Researcher: An aspartate in a target loop sits against a histidine, an arginine and a phenylalanine of our antibody Fv. The target is a nuclear transport factor 2 family protein from an Acidimicrobiia bacterium.

Target: MTTAERPITESRIREFFDACNAGDVDAIASFFTHDAVYYGSLGPDDDGTAYRGVDEVRAGMAAFLGNYRDAHYSDVSVHVLGDRGFATWTFSGVPPSGEPFRYRGVDILEFAGNLIKKKDAFRKERTEPTGR

Starting design: VH: EVQLQQSGPVLVKPGASVKISCKASGYTFDYVFTHWVRQSNGKSLEWIGRIHQDDGKPSYKHNFKDKASLTVDKSSSTAYMELHSLTSEDSAVYYCARDGNEYWGQGTTLTVSS VL: QAVVTQESALTTSPGETVTLTCRSSTGAVAFPGIVNWVQEKPDHLFTGLIAGAAFRSPGVPARFSGSLIGDKAALTITGAQTEDEAIYFCALWHKNDQVFGGGTKLTVL

Predicted complex (target, then binder):
């Protein structure tokens, strides 16, 4: 049995976020189907910036995470419902401006076996940085 | 002004454990990492690991996974590094740094001597 | 294992422009968020200078600038001053590891 043929689990999705927190773009890409799509939480279109196919998904995830020092997903809550699911999280990092930044968001997920076929990201937009 | 204040110098015998503290003041953010770095005699900087102040989840450079244990006390804005099974090769100045190495503590000199 | 390489020493004079470089053995420095520049002054005083390859930390003099040039990160001091005499480290993030270069000793005469 290949990993693509086993059902997705919440533990598998937590491993995906661990790969993101490590900044391991090769590991990140390994969680996606070759024809996966990633809709960024930012971008000019109704779906944000769309990344189609695993190579573009890898590049899009790398670009997003690489814009922050110490990019980090925390408070990850994962729910799997057959071939669909979602994950809520808090994202933090230090952007080029230097001031630490934090926001909450959600990924709406579709799966093929134990792989991600679609990752549709949404964020709580912050218009100003906040202290505590 | 942001300041990172570390605990004072430590002299111990081989095999001991020590705990170094790093307290932040002058800002309110807890959704940052505290990084730990050491500088051995001879000028090299080595990254040991980091810990997120909010969720307390550490990560370590591979060769420090069994040497260091990182924790946080969120309410006091303090990070800790415990170093285990010390040898003379662990003698160094240990630094904490926050916000991706923007702010540094003053260093804690660790001397491991027979 | 990544190795980060910097010039061991550079000498400049007040008013001159000097550029320090930082190269990774694992390939090009592709993303700004993986780069830091740190200054060490006497008595082990470390200060962050440049975050994200190009962005100057608050309070850092405008003469310090960062860039990505070719496959390297670079720190440029435009109009060096005597107080800039220090050791400059670059640090690069690589797969759950921050790797420091050996440091460049800058002398300003």
């Amino acid at each position: 049995m290949t990993t693509a043929e086993r059902p997705i689990t919440e533990s598998r999705i937590r491993e995906f976020f661990d790969a993101c927190n490590a900044g391991d773009v090769d590991a990140i890409a390994s969680f996606f189907t070759h024809d996966a799509v990633y809709y960024g939480s930012l971008g000019p279109d109704d779906d944000g910036t769309a990344y189609r196919g695993v190579d573009e998904v890898r590049a899009g995830m790398a670009a997003f995470l690489g814009n922050y020092r110490d990019a980090h997903y925390s408070d990850v809550s994962v729910h799997v419902l057959g071939d669909r699911g979602f994950a809520t999280w808090t994202f933090s990092g230090v952007p080029p401006s230097g001031e630490p930044f934090r926001y909450r968001g959600v990924d709406i997920l579709e799966f093929a076996g134990n792989l991600i076929k679609k990752k549709d990201a949404f964020r709580k937009e912050r218009t100003e940085p906040t202290g505590r | 002004e942001v300041q990172l204040q570390q605990s004072g110098p430590v002299l111990v015998k081989p095999g001991a454990s020590v705990k170094i503290s790093c307290k932040a003041s002058g800002y309110t953010f807890d959704y940052v990492f505290t990084h730990w770095v050491r500088q051995s005699n001879g000028k090299s900087l080595e990254w040991i690991g980091r810990i997120h102040q909010d969720d307390g989840k550490p990560s370590y450079k591979h060769n420090f996974k069994d040497k260091a244990s990182l924790t946080v006390d969120k309410s006091s804005s303090t990070a800790y590094m415990e170093l285990h099974s010390l040898t003379s090769e662990d003698s160094a100045v240990y630094y904490c740094a926050r916000d991706g190495n923007e702010y540094w503590g003053q260093g804690t000199t660790l001397t491991v001597s027979s | 294992q990544a190795v980060v390489t910097q010039e061991s020493a550079l000498t400049t004079s007040p008013g001159e422009t000097v550029t320090l470089t930082c190269r990774s053995s694992t390939g090009a420095v592709a993303f700004p968020g993986i780069v830091n520049w740190v200054q060490e002054k006497p008595d082990h005083l470390f200060t962050g200078l440049i975050a994200g390859a190009a962005f100057r930390s608050p309070g850092v003099p405008a003469r310090f600038s960062g860039s990505l040039i070719g496959d390297k990160a670079a720190l440029t001091i435009t109009g060096a001053q005597t107080e800039d005499e220090a050791i400059y480290f670059c640090a690069l993030w690589h797969k759950n590891d921050q790797v420091f270069g050996g440091g460049t000793k800058l002398t300003v005469l």

Numbering runs sequentially along each chain. How do they meet?

Modeller: All structures and binding effects here are computed, not measured. That aspartate is target Asp70, met by heavy-chain His35, Arg50 and Phe33. The heavy chain also reaches target Arg69, His72 and Arg102, while the light chain touches target Ala22, Gly66 and Pro96.

Researcher: Could heavy-chain threonine 28 to glutamate and histidine 35 to arginine give a tighter hold?

Modeller: No, the predicted hold is far looser. Heavy-chain Thr28 only grazes the target, but His35 hydrogen-bonds to target Asp70. Arginine may be too long there despite its complementary charge, though no reliable pose emerges to show it.

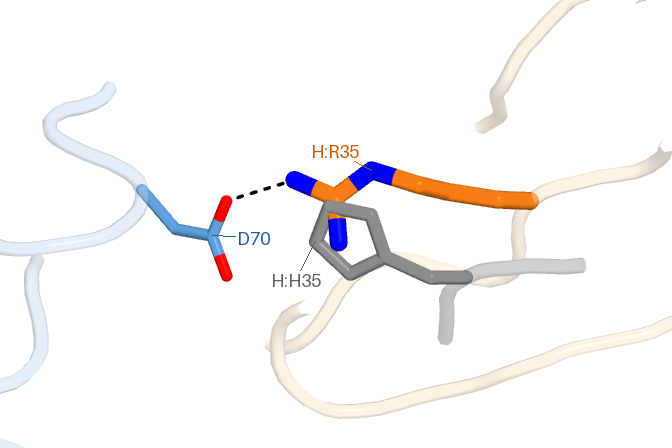
Heavy-chain histidine 35 to arginine beside target Asp70, with the old side chain gray, the new orange and target residues blue. Here and below, any dashes link polar atoms that lie close in one sampled model; the text follows the consensus of the predictions, so the two can differ.

Researcher: Do heavy-chain aspartate 99 to asparagine and glycine 100 to serine, with light-chain glycine 33 to asparagine, make the association less stable?

Modeller: Yes, the modelled association is less stable. Heavy-chain Ser100 hydrogen-bonds to target Asp70, but both heavy-chain positions lose their backbone bonds to target Arg69. Light-chain Asn33 merely rests on target Gly66, where glycine bonded backbone to backbone. The glycines may permit loop shapes that larger residues resist.

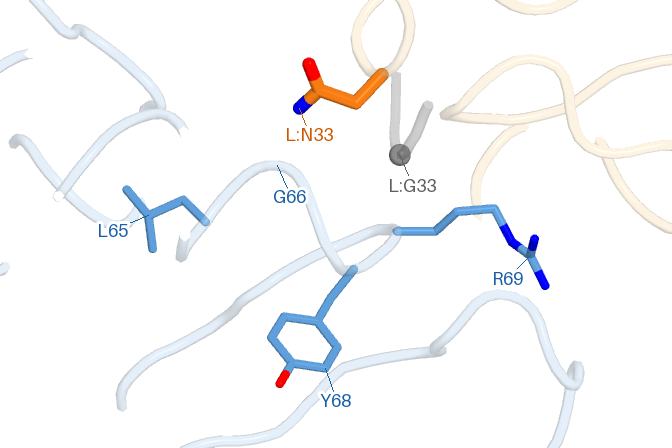
Light-chain glycine 33 to asparagine near target Gly66 and Arg69.

Researcher: With heavy-chain glycine 100 to serine and light-chain phenylalanine 55 to tyrosine, is binding tighter or looser?

Modeller: Looser, by prediction. Light-chain Tyr55 keeps target Pro96 and adds Arg69, Ser97 and Gly98. However, heavy-chain Ser100 again lacks the backbone bond to target Arg69, and heavy-chain Tyr31 leaves target Ser92. Serine is the shared suspect, though neither trial isolates it.

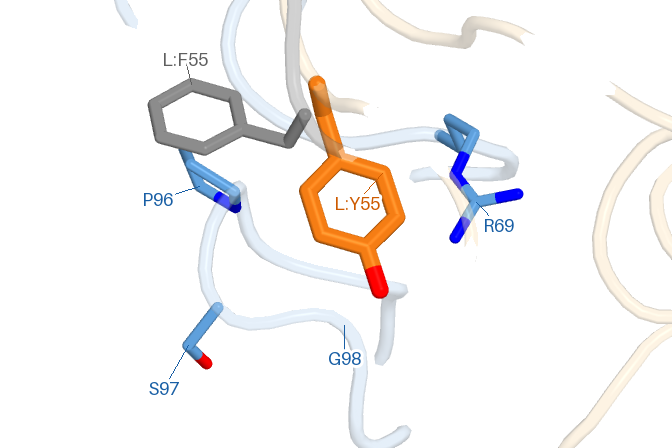
Light-chain phenylalanine 55 to tyrosine near target Arg69, Pro96 and Ser97.

Researcher: Could heavy-chain tyrosine 31 to histidine and phenylalanine 33 to asparagine tighten the hold?

Modeller: No, a much looser hold is expected. Heavy-chain Tyr31 covers target Ser92 and Pro100 through Arg102, while heavy-chain Phe33 lies against target Asp70 and His72. Smaller, more polar replacements probably sacrifice that packing, although the variant cannot be placed confidently.

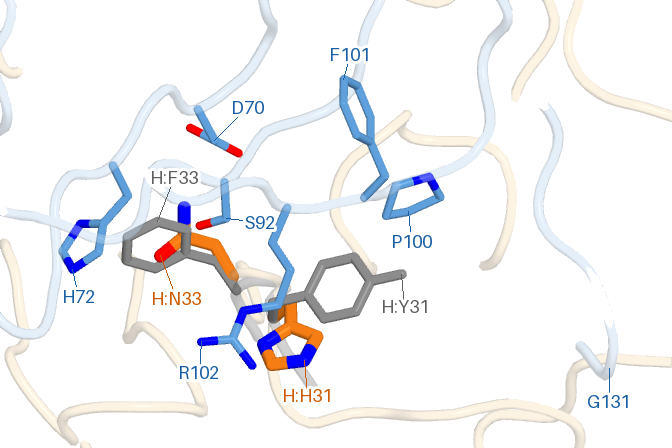
Heavy-chain tyrosine 31 to histidine and phenylalanine 33 to asparagine near target Asp70, His72 and Arg102.

Researcher: Do heavy-chain valine 32 to isoleucine and aspartate 99 to glutamate, with light-chain asparagine 36 to aspartate, destabilize the association?

Modeller: Yes, computed stability falls sharply. Originally, heavy-chain Val32 touches target Pro100, heavy-chain Asp99 bonds through its backbone to target Arg69, and light-chain Asn36 skims that arginine. Larger side chains might crowd this area, but without a dependable structure the cause stays open.

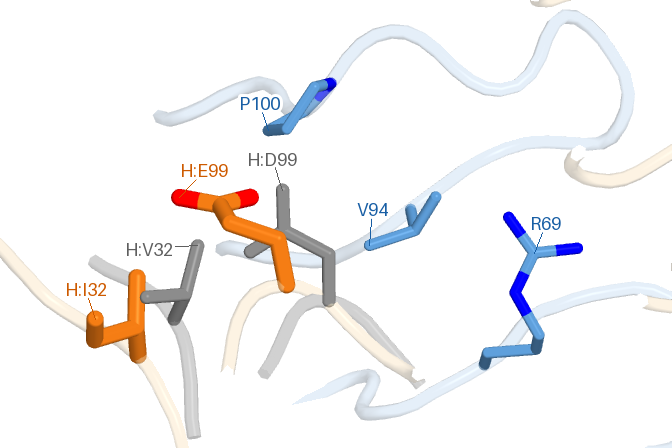
Heavy-chain aspartate 99 to glutamate and valine 32 to isoleucine near target Arg69, Val94 and Pro100.

Researcher: Do heavy-chain histidine 52 to aspartate and aspartate 99 to serine make binding tighter or looser?

Modeller: Far looser in the prediction, with no trustworthy pose. Heavy-chain His52 normally leans on target His72. Aspartate removes that ring and adds charge near heavy-chain Asp54 and Asp55, which may be unfavorable, but its effect cannot be separated from the serine's.

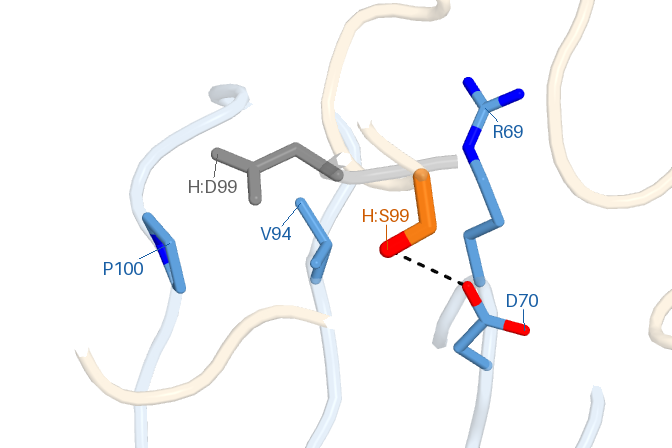
Heavy-chain aspartate 99 to serine near target Arg69, Asp70 and Val94.

Researcher: Could heavy-chain aspartate 99 to lysine and light-chain phenylalanine 31 to methionine strengthen the hold?

Modeller: No, the predicted hold stays similar. Lysine trades the bond to target Arg69 for one to the Gly98 backbone, plus contact with Pro100. Methionine keeps target Ala62 and Gly66 but loses Ala63, and heavy-chain His35 loses its packing against target Asp70. Gains and losses may cancel. The starting sequence remains the working design.

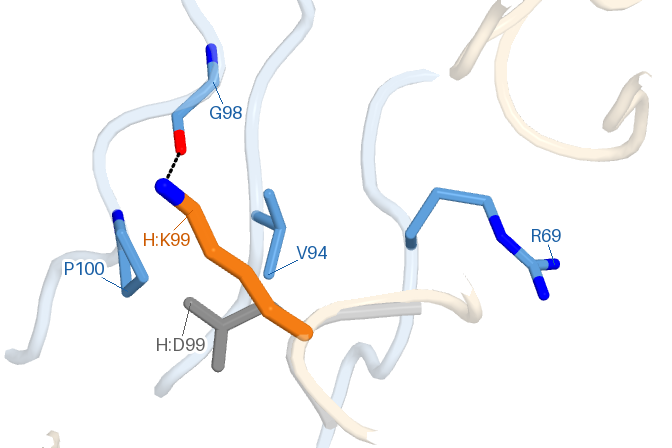
Heavy-chain aspartate 99 to lysine near target Arg69, Gly98 and Pro100.

Researcher: Do heavy-chain aspartate 54 to tyrosine and light-chain glutamine 98 to tryptophan make the association less stable?

Modeller: No, it is predicted to become more stable, and both enter the working design. Heavy-chain Asp54 forms a salt bridge with target Arg102 but sits near the negative target Asp75. Tyrosine gives up the bridge and replaces that likely repulsion with packing and a hydrogen bond. Light-chain Trp98 lies against target Arg69 and hydrogen-bonds to Asp70, where glutamine has no steady contact. Light-chain Trp93 also gains target Ala22, while heavy-chain His35 loses packing. Either substitution could supply the benefit.

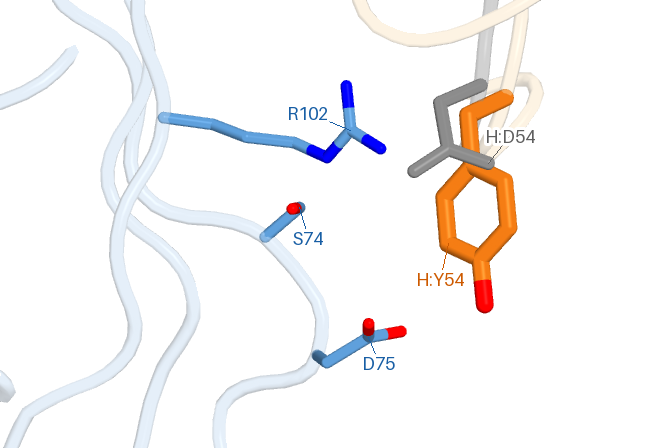
Heavy-chain aspartate 54 to tyrosine near target Ser74, Asp75 and Arg102.

Researcher: With heavy-chain phenylalanine 33 to alanine and histidine 35 to valine, plus light-chain phenylalanine 55 to proline, is binding tighter or looser?

Modeller: Much looser than the working design, as modelled. The heavy-chain substitutions remove a ring against target Asp70 and His72 and a hydrogen-bond partner for Asp70. Proline replaces an aromatic ring that now rests on target Ser97 and Gly98. No convincing pose results, plausibly because several supports go together.

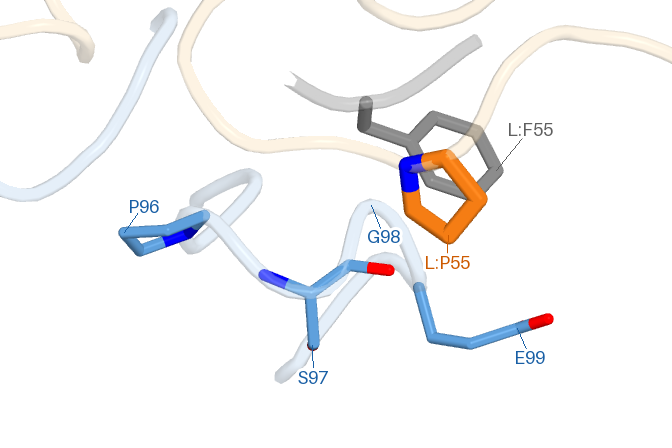
Light-chain phenylalanine 55 to proline, overlaid on the earlier design's pose, near target Ser97 and Gly98.

Researcher: Could heavy-chain aspartate 99 to serine with light-chain phenylalanine 55 to tyrosine give a tighter hold?

Modeller: Yes, the computed hold is tighter, and both are kept. In the working design, heavy-chain Asp99 pairs with target Arg69 but lies close to Asp70. Serine only brushes them, perhaps relieving repulsion. The tyrosine retains target Ser97 and Gly98 and adds a hydrogen bond to Glu99. Both substitutions appear in earlier losing trials, so their companions seem to matter.

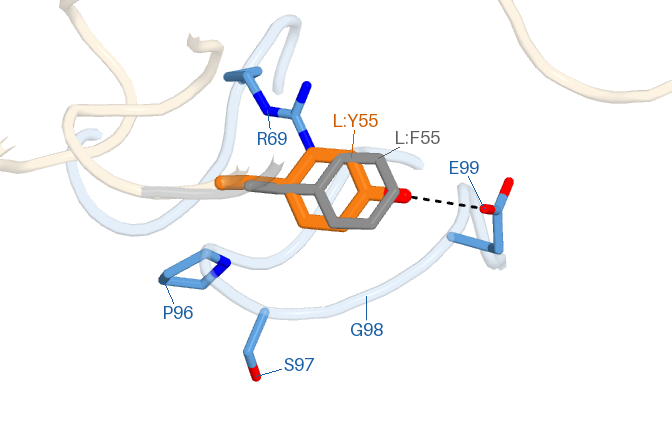
Light-chain phenylalanine 55 to tyrosine near target Ser97, Gly98 and Glu99.

Researcher: Do heavy-chain tyrosine 31 to arginine and arginine 50 to phenylalanine destabilize the association?

Modeller: Yes, severely, according to the prediction, and the pose is uncertain. Heavy-chain Arg50 forms a salt bridge with target Asp70 and bonds to the Asn21 backbone, and a phenyl ring can do neither. Heavy-chain Tyr31 lies on target Thr90, Ser92 and Arg102, where arginine might meet repulsion.

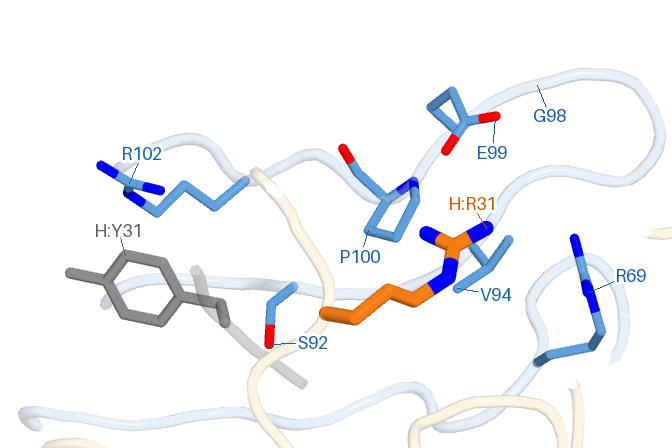
Heavy-chain tyrosine 31 to arginine, overlaid on the earlier design's pose, near target Ser92 and Arg102.

Researcher: Do heavy-chain tyrosine 31 to phenylalanine and lysine 57 to tryptophan, with light-chain isoleucine 34 to glycine, make binding tighter or looser?

Modeller: Tighter, by prediction, so all three join the working design. Tryptophan reaches target Asn21 and His72, where lysine makes no lasting contact. Phenylalanine keeps target Thr90 and Arg102 and exchanges Ser92 for Ser74. Light-chain position 34 stays marginal. The pose shifts: light-chain Phe31 moves from target Ala62 and Ala63 to Asn67, and light-chain Gly33 loses its bond to target Gly66. Added aromatic packing may help, but no substitution is isolated.

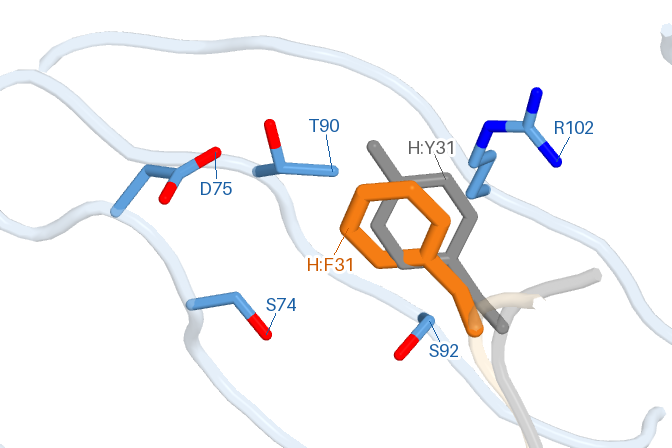
Heavy-chain tyrosine 31 to phenylalanine near target Ser74, Thr90 and Arg102.

Researcher: Could heavy-chain tryptophan 57 to phenylalanine and light-chain asparagine 96 to glycine tighten the hold?

Modeller: No, the modelled hold is looser, so neither is kept. Phenylalanine still touches target Asn21 and His72, with a smaller ring. Glycine loses the asparagine's hydrogen bonds to the backbone of target Asn21 and Ala22. Either change could be responsible.

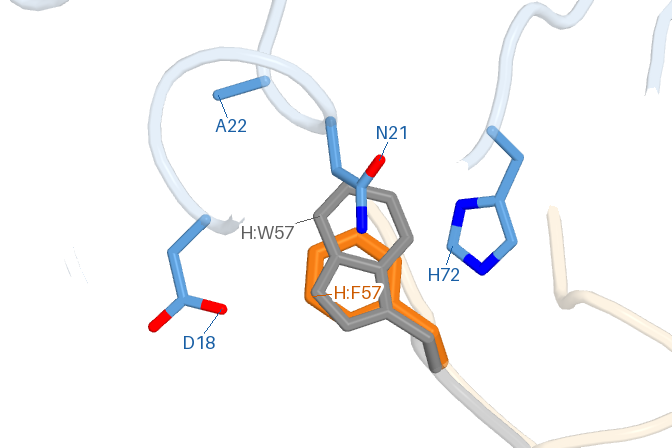
Heavy-chain tryptophan 57 to phenylalanine near target Asn21 and His72.

Researcher: Do heavy-chain histidine 52 to phenylalanine and light-chain tryptophan 93 to arginine make the association less stable?

Modeller: No, predicted stability is about the same, and the working design stands. Phenylalanine preserves the ring contact with target His72. Arginine exchanges packing against target Arg69 and Asp70 for a bond to the Asn21 backbone. As the pose moves, heavy-chain Asp30 loses its salt bridge to target Arg102, while light-chain Phe31 regains target Ala62 and Ala63, possibly compensating.

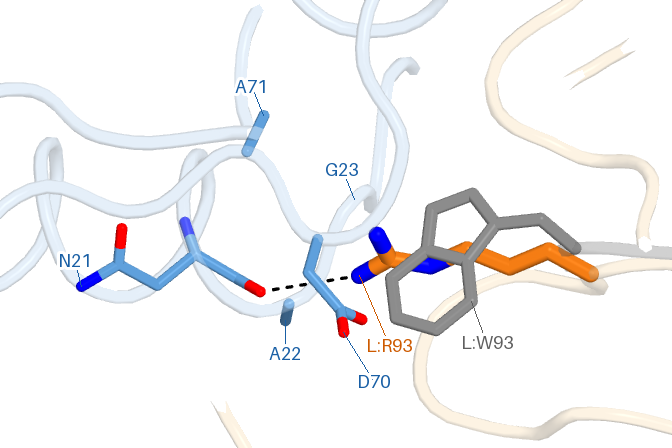
Light-chain tryptophan 93 to arginine, with the old binder overlaid on the new pose, near target Asn21 and Asp70.

Researcher: Which design is best overall?

Modeller: The one carrying heavy-chain Phe31, Tyr54, Trp57 and Ser99 with light-chain Gly34, Tyr55 and Trp98. It is predicted to bind far better than the start, with a confidently modelled interface.

Final design: VH: EVQLQQSGPVLVKPGASVKISCKASGYTFDFVFTHWVRQSNGKSLEWIGRIHQYDGWPSYKHNFKDKASLTVDKSSSTAYMELHSLTSEDSAVYYCARSGNEYWGQGTTLTVSS VL: QAVVTQESALTTSPGETVTLTCRSSTGAVAFPGGVNWVQEKPDHLFTGLIAGAAYRSPGVPARFSGSLIGDKAALTITGAQTEDEAIYFCALWHKNDWVFGGGTKLTVL

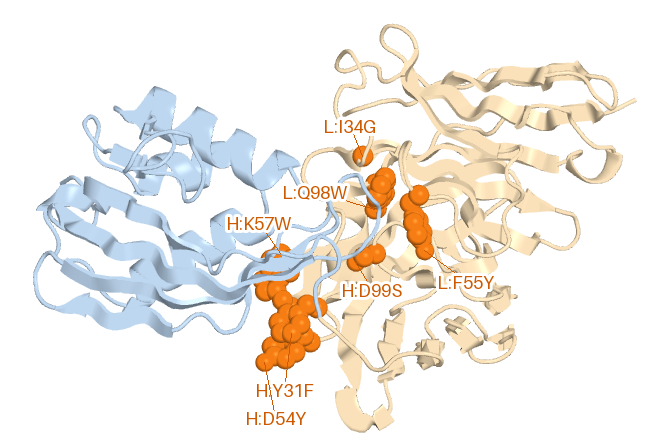
The final complex, with the target pale blue, the binder pale orange and side chains differing from the start as orange spheres.

Researcher: What does this target want from a binder?

Modeller: The predictions favor polar partners for target Asp70, here heavy-chain His35, Arg50 and Ser99, surrounded by aromatic packing. Rings at heavy-chain 33, 52 and 57 meet target His72, and light-chain Trp93 and Trp98 cover target Arg69. Heavy-chain Phe31 and Asp30 give target Arg102 a ring and a countercharge, while neutral heavy-chain Tyr54 suits target Asp75. Light-chain Tyr55 rests on target Ser97 and Gly98, and light-chain Asn96 bonds to the target backbone at Asn21 and Ala22.

Because substitutions come in groups, individual preferences are inferences. The predictions favor keeping glycine at heavy-chain 100, and they disfavor stripping the heavy-chain rings, replacing heavy-chain His35 or Arg50, or placing acids beside target Asp70 and Asp75.